# Reading a nanobody interface on 5-formyltetrahydrofolate cyclo-ligase, swap by swap

The surface this nanobody covered was a helical face with neighboring loops and short strands, mixing charged side chains, hydrophobic ones and exposed backbone. It belongs to a gammaproteobacterial 5-formyltetrahydrofolate cyclo-ligase. Nothing here was measured: structures and binding effects alike are computational predictions.

Target sequence: MNQDLHKLRTQLKARRALLSDQYIETASQKFSDNFWQMQFTKRAQRIAVYMPTRGEIDCQPIIDMAWMRKKRIFAPILRGKQINFAPLNPDSKLVLNRYNILEPVYSKCSLIKPRQLDIVIVPLLAFDSNLNRLGMGGGYYDRSFAFSKTNLHWRHPRLVGAAYSFQHVDSLQPTSWDVPLHCVITEKESVGSY

Starting nanobody: QVQLQESGGGLVQPGGSLRLSCAASGLTFSKYATGWFRQAPGKEREFVAMILSRSGSTDYADSVKGRFTISRDNGKNTVYLQMDSLKPEDTAVYYCAAPYLEVDSSGTYSYKMSWGQGTQVTVSS

In silico complex, binder last:
Amino acid sequence: MNQDLHKLRTQLKARRALLSDQYIETASQKFSDNFWQMQFTKRAQRIAVYMPTRGEIDCQPIIDMAWMRKKRIFAPILRGKQINFAPLNPDSKLVLNRYNILEPVYSKCSLIKPRQLDIVIVPLLAFDSNLNRLGMGGGYYDRSFAFSKTNLHWRHPRLVGAAYSFQHVDSLQPTSWDVPLHCVITEKESVGSY
Amino acid sequence: QVQLQESGGGLVQPGGSLRLSCAASGLTFSKYATGWFRQAPGKEREFVAMILSRSGSTDYADSVKGRFTISRDNGKNTVYLQMDSLKPEDTAVYYCAAPYLEVDSSGTYSYKMSWGQGTQVTVSS
């Protein structure tokens, strides 16, 4: 199943691209329900989401509940080889970046470092039962969260993979630089530690 | 253009009931989360209840759990707040609100939080 990572990425991207808007919307609501059932998410105050590309599971239901509960939401800004996070507010304006992904318009002084977050929701193409993940291949999350590997007593930020259940594969081969996920949440279940 | 209109407020005795309604134009409630908030005189607006879009999952402030019920009628594009066992402390202006994302004519995306004008609820003997 992980014998040709390029082929696996291509197959999963293609399957994701064929999802209907209604399927994505329904799955995204169920994903949000599963996310908010966790005790650690209920206590979190600074939550980073991602802005979806075509077919990705959508964080909007999480954003909606967080805003109503006065929790702070952040969205990724690509800066060099790493990710910073900008506030995403109920009045935010957004622009497309060079990858056609929405980013909030921000001031530099409003940016927040990964260490300051309670939860980061991480997009992925595939995951296995050991919480190994296959991303888009750019390494942005692994580089931006590498510090969490050297602070083993740190419980923040918790990295939560967001996925559809069909993205669950039999096995993936991790590397020594891969940053571990705390759990993966899908429209059907959560996988891993809470 | 999204517009929200609350109705159903009024004067009621302690222990009584009221049902608030929030009707929308320019927005389909089944596609967006909706919340009820309230603001008593001299106090900050506080969360009361919310209903998530398609799943219909609900959440409540501790002060209203077991007494208030939020619901949605997709056919009427209306969200309700059933308020039972009302107390003087529930006296406030009640607002509904819904977040949404819009795209302007130039293709720029903006988040908006739409608020209704509010409906007064007074609980007094």

Numbering runs sequentially along each chain rather than following an antibody scheme. Every swap is in the nanobody, and each mutant was built from and compared with the reference, meaning the best design up to that point.

## S53A and Y109F

In CDR2, S53 hydrogen-bonded to target Q29. In CDR3, Y109 paired its backbone with target L94 and packed against L94 and L102. For binding to the target, S53A with Y109F was predicted to be beneficial, and this mutant became the reference.

A53 reached Q29 through its backbone, while F109 kept the tyrosine's contacts. Neither hydroxyl appeared necessary, and a plain aromatic ring suits leucine neighbors, but neither swap can take the credit alone.

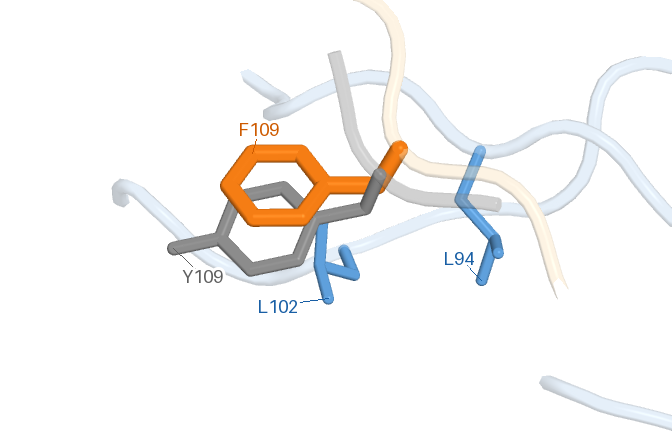
Y109F beside target L94 and L102, with the old side chain gray, the new one orange and target residues blue. Here and below, any dashes link polar atoms that lie close in one sampled model; only those that persist from model to model count as bonds in the text.

## P99L and L101V

CDR3's P99 rested on target D64, W67 and M68, while L101 only grazed target L94. With P99L and L101V applied, contact with the target was expected to weaken sharply.

L99 lost M68, and V101 made no steady contact. Nanobody M113 shifted from target P90 to M68, and L52 picked up target Q29 as A53 lost its bond there. These scattered changes suggest the loops had settled differently.

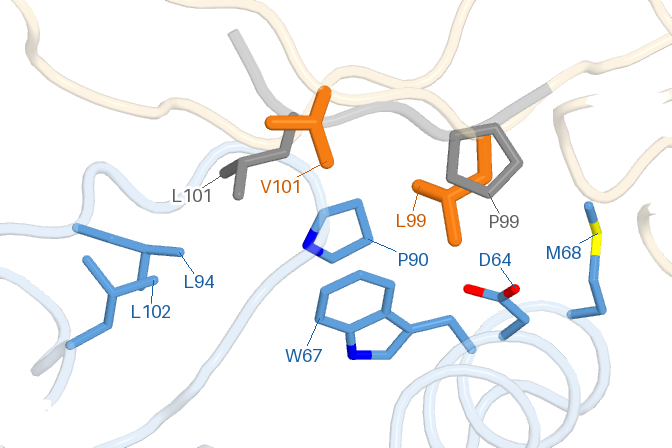
P99L and L101V with target D64, W67, M68 and L94.

## S110Q

S110 in CDR3 barely reached target S92, K93 and L94. Carrying S110Q, the binder was predicted to attach more firmly, so this became the reference.

Q110 hydrogen-bonded to the backbone of target D91 and S92 and lay against K93. The longer side chain probably bridged a gap that serine could not.

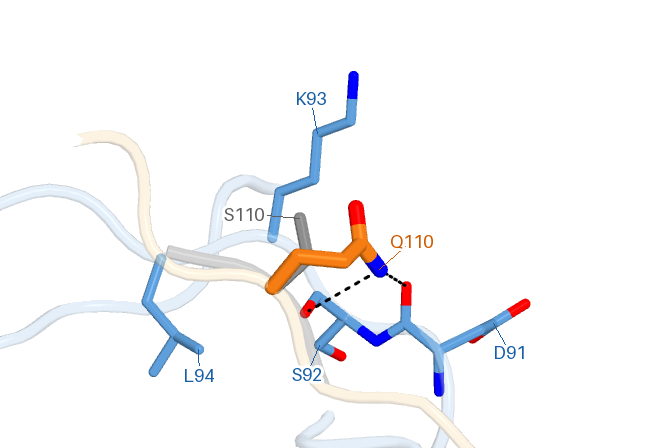
S110Q with target D91, S92, K93 and L94.

## P99I and F109Y

P99 sat on target D64, W67 and M68, and F109 on target L94 and L102. Swapping in isoleucine and tyrosine, respectively, was computed to be detrimental to binding.

Both positions kept their partners, and Y109 added target L96, but Q110 lost its bond to the target's S92 backbone. That loss may have contributed; an added contact did not guarantee a gain.

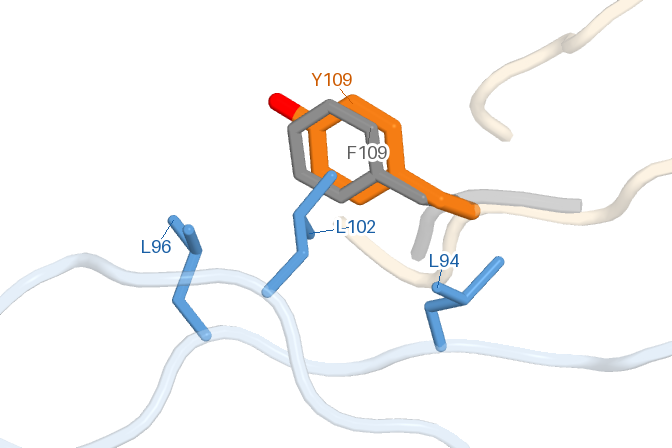
F109Y with target L94, L96 and L102.

## A33G and P99L

A33 in CDR1 packed against target D64, a partner it shared with P99. When A33G and P99L were applied, predicted binding weakened greatly.

The model could not place this mutant reliably. Trimming a methyl group and removing proline's ring may both have loosened the loops, and P99L had already appeared in a poor mutant.

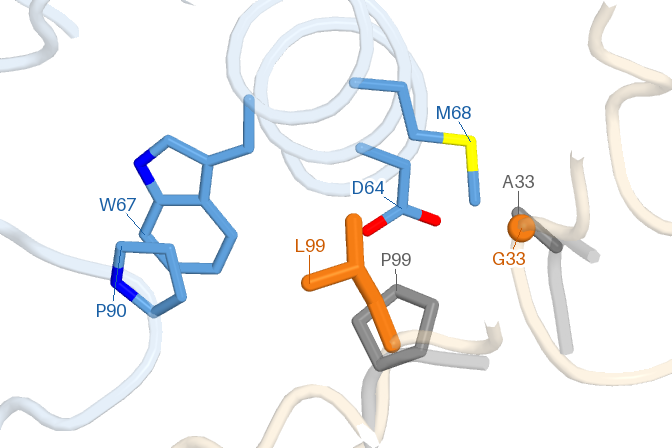
A33G and P99L with target D64, W67, M68 and P90.

## L52V and K112R

L52 in CDR2 touched target M65, and K112 in CDR3 paired its backbone with target P90. With L52V and K112R, the binder was expected to attach about as firmly as before, and the reference stayed.

V52 packed against target Q29 instead, while A53 and S55 lost their contacts with it, perhaps an even trade. R112 kept the backbone bond, which needs no particular side chain.

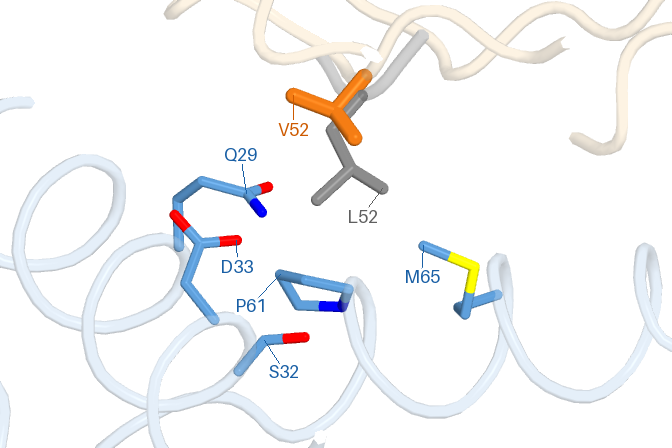
L52V with target Q29, D33 and M65.

## A33F and D59V

A33 lay against target D64, while CDR2's D59 touched target M65 and formed a salt bridge with R69. For binding, A33F with D59V was predicted to be severely detrimental.

No trustworthy pose emerged. Phenylalanine may have crowded an alanine-sized space, and valine cannot pair with arginine's charge, but their effects could not be separated.

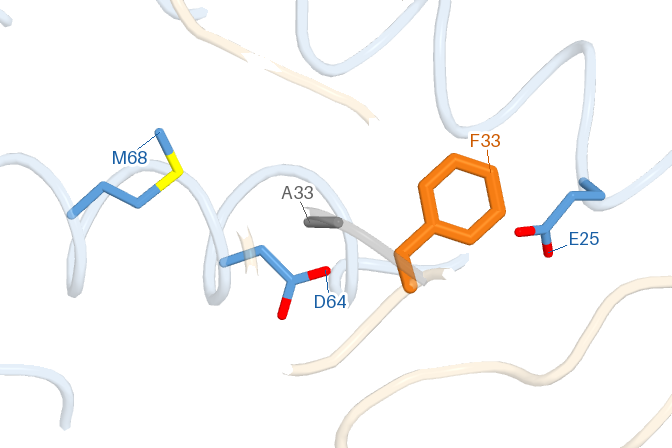
A33F with target E25, D64 and M68.

## L52R and Y111G

L52 touched target M65. CDR3's Y111 hydrogen-bonded to target Q60, paired backbones with S92, and packed against Q60, W67, L88, P90, D91 and L94. With L52R and Y111G applied, modelled binding weakened drastically.

The binding pose became uncertain. Glycine presumably emptied the space the ring had filled, though a charged arginine near methionine may also have hurt.

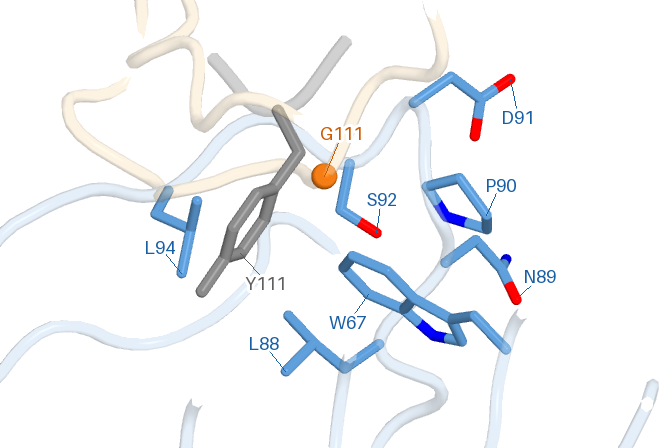
Y111G laid onto the earlier design's pose, with target W67, L88, P90 and L94.

## P99I

Here P99, over target D64, W67 and M68, was swapped alone. Carrying P99I, the binder was predicted to attach far less firmly.

I99 kept those partners, yet Q110 again lost its bond to target S92. The contacts hardly explain so large a drop. Proline restricts the backbone, so it may have held CDR3 in shape, which would also fit the poor leucine mutants.

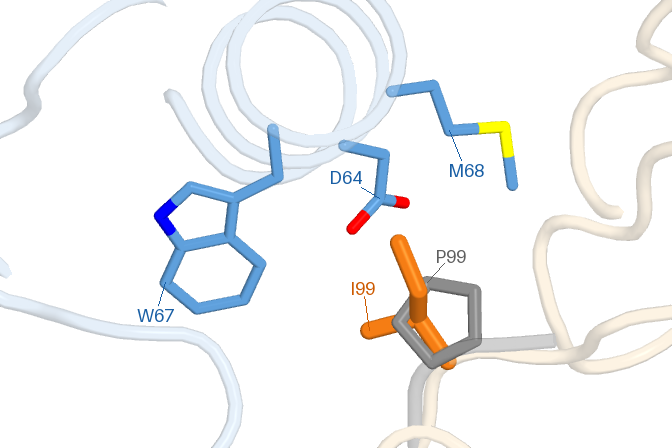
P99I with target D64, W67 and M68.

## R54K and D59E

CDR2's R54 formed a salt bridge with target E25, as D59 did with target R69. The charge-preserving swaps R54K and D59E were computed to be highly detrimental to binding.

Both bridges survived, and E59 added packing against R69, so the contacts leave this result unexplained. Conserving charge did not make the pair safe.

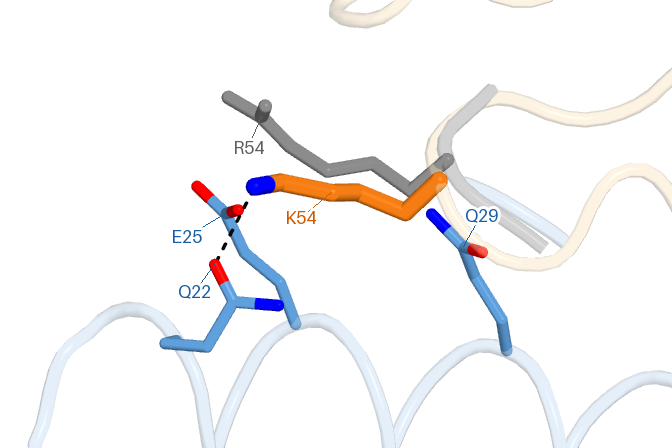
R54K with target Q22, E25 and Q29.

## L52P and Q110R

L52 touched target M65, while Q110 bonded to the target's D91 and S92 backbone and leaned on K93. When L52P and Q110R were applied, contact with the target was expected to strengthen, and this mutant became the reference.

P52 packed against target Q29, which A53 and S55 released, and S57 gained a backbone bond to target D33. R110 gave up glutamine's hydrogen bonds but still lay against K93, despite their like charges. Proline may have settled CDR2 favorably, though neither swap was tested alone.

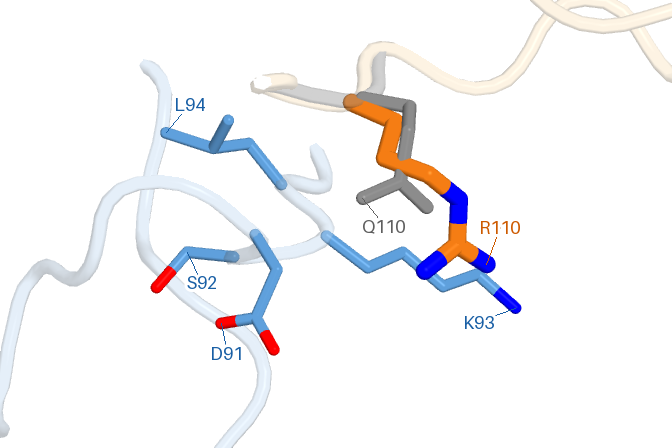
Q110R with target D91, S92, K93 and L94.

## Y111L

Y111 bonded to target Q60 and nestled among W67, L88, P90 and L94. Carrying Y111L, the binder was predicted to attach much less firmly.

L111 kept W67, L88, L94 and backbone pairing, but lost Q60 and P90. Nanobody K112 traded its P90 backbone bond for a salt bridge with target D91, and M113 reached W67. Hydrophobicity alone was apparently insufficient without tyrosine's reach, flat ring and hydroxyl.

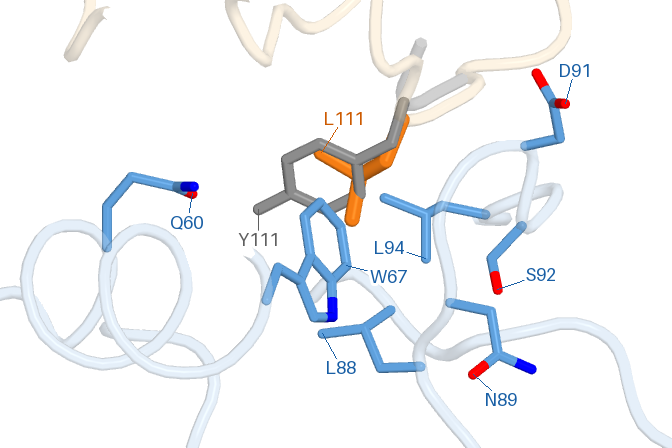
Y111L with target Q60, W67, L88 and L94.

## R110K and Y111W

R110 lay along target K93, and Y111 filled the site between target Q60 and P90. For binding, R110K with Y111W was predicted to be strongly detrimental.

There was no dependable pose. Tryptophan is bulkier and lacks the hydroxyl, so it may have fitted poorly, although lysine's share remained unknown.

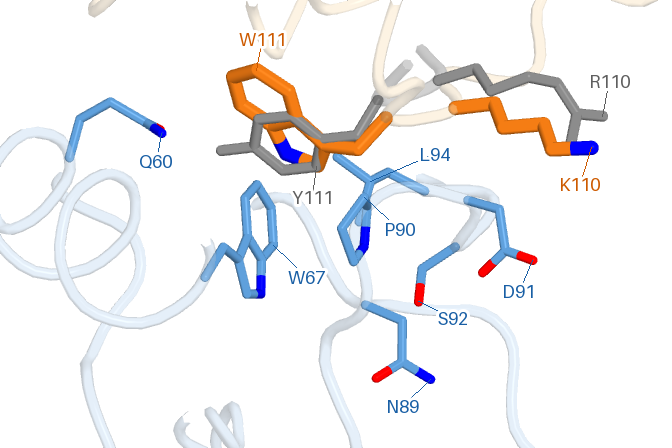
R110K and Y111W with target Q60, W67, P90 and S92.

## R54P

R54 packed against target E25 and paired with its charge. With R54P applied, modelled binding persisted essentially unchanged, and the swap was not kept.

P54 still touched E25, without the salt bridge. That pair probably contributed little, as is common when water competes for the charges.

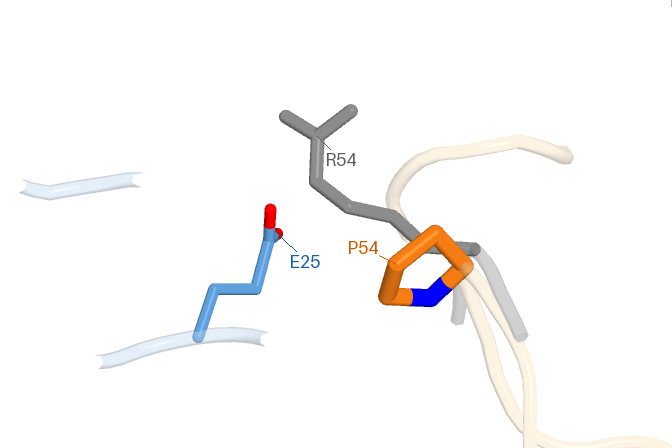
R54P beside target E25.

## D59N

D59 touched target M65 and was salt-bridged to R69. Carrying D59N, the binder was expected to attach with about equal firmness, leaving the reference in place.

N59 kept M65 and hydrogen-bonded to R69. Since the isosteric amide sufficed and the longer glutamate had appeared in a poor mutant, size and polarity may have mattered more than charge.

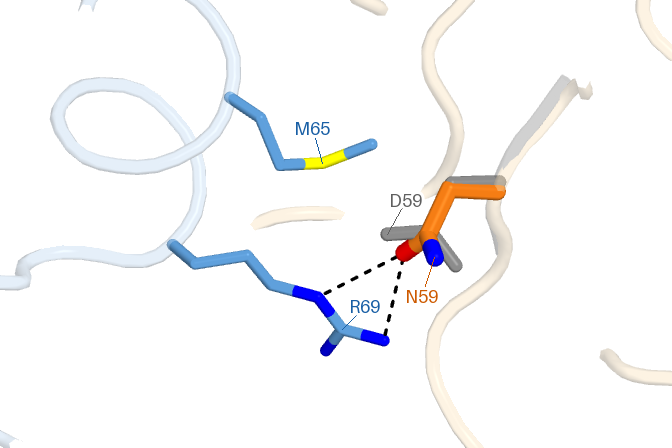
D59N with target M65 and R69.

## T34M

T34 in CDR1 only brushed target M68. T34M was computed to be roughly neutral for binding and was not carried forward.

M34 remained just as marginal, which probably explains the indifference. Elsewhere, R54 gained target Q29 and P99 lost target W67.

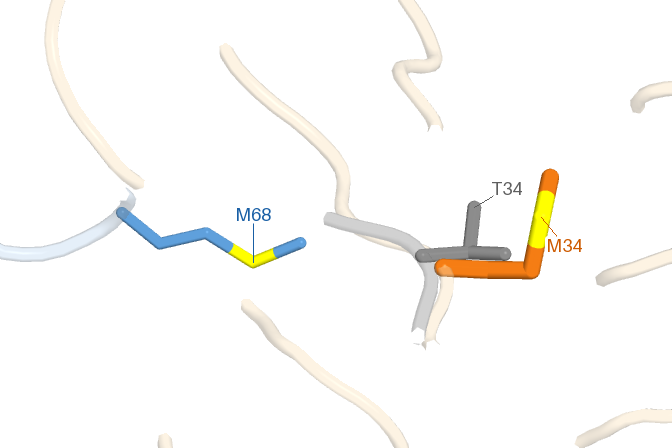
T34M near target M68.

## A33K and R110H

A33 packed against target D64, and R110 against target K93. When A33K and R110H were applied, predicted binding weakened steeply.

The complex could not be modelled confidently. Lysine might seem a natural partner for D64, but it may have lacked room. Every swap of A33 came with another, so that remained an inference.

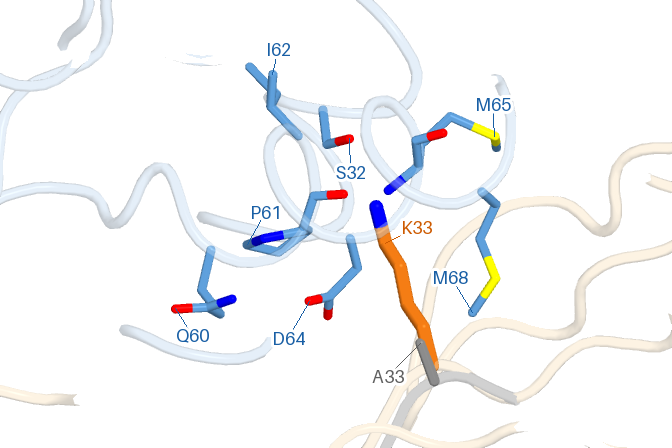
A33K laid onto the earlier design's pose, with target Q60, D64, M65 and M68.

## M50K and Y111P

M50 in CDR2 packed against target D64, M65 and M68, while Y111 paired backbones with target S92 and filled the adjoining site. Carrying M50K and Y111P, the binder was predicted to attach far less firmly.

No convincing pose was found. Lysine would put a charge against methionines, and proline lacks both the aromatic ring and a backbone NH, so either could have been responsible.

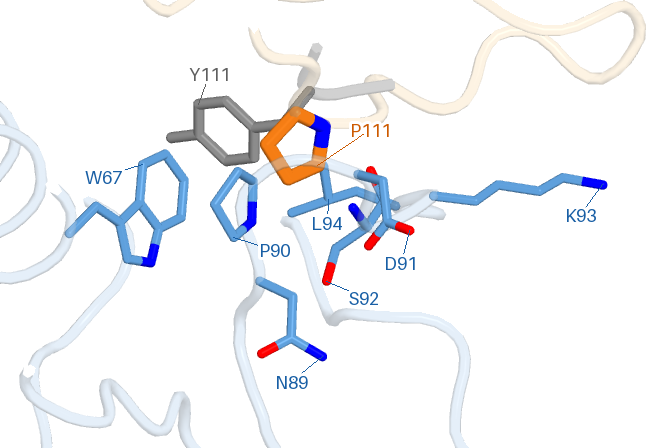
Y111P laid onto the earlier design's pose, with target W67, P90, S92 and L94.

## The resulting design

The best design overall carried L52P, S53A, Y109F and S110R, the arginine arriving by way of glutamine. It had a confidently modelled interface and was predicted to bind far better than the start.

Final nanobody: QVQLQESGGGLVQPGGSLRLSCAASGLTFSKYATGWFRQAPGKEREFVAMIPARSGSTDYADSVKGRFTISRDNGKNTVYLQMDSLKPEDTAVYYCAAPYLEVDSSGTFRYKMSWGQGTQVTVSS

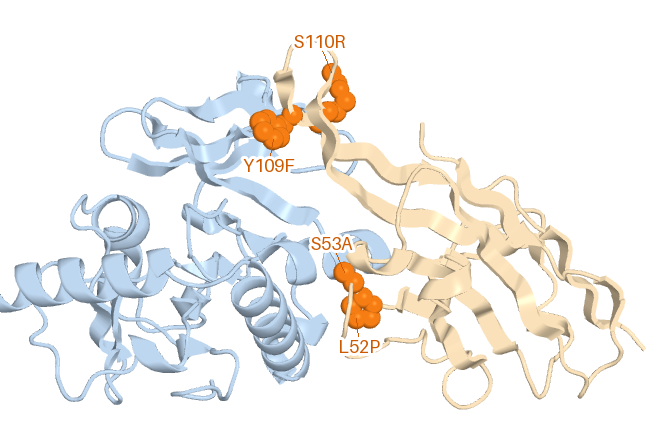
The whole final complex, with the target pale blue, the binder pale orange and side chains that differ from the start as orange spheres.

## What this target wants

The predictions favored tyrosine at binder position 111, reaching target Q60 amid W67, L88 and P90, and proline at 99, over the helix bearing D64, W67 and M68. Single swaps at either position were very costly. Binder F109, Y111 and K112 also paired backbones with target L94, S92 and P90, an arrangement worth preserving.

Around target M68, the favored designs kept hydrophobic F37, F47 and M50, with small A33 against D64, though none was tested alone. They also favored a long polar side chain at 110 along target K93, a compact polar one at 59 facing R69 and, with credit shared, F109 against the target's leucines and P52 and A53 in CDR2. The salt bridges to target E25 and R69 each looked dispensable.

The predictions argue against replacing P99 or Y111 and, less certainly, against resizing A33, putting a charge at 50, or assuming that charge-preserving swaps are harmless.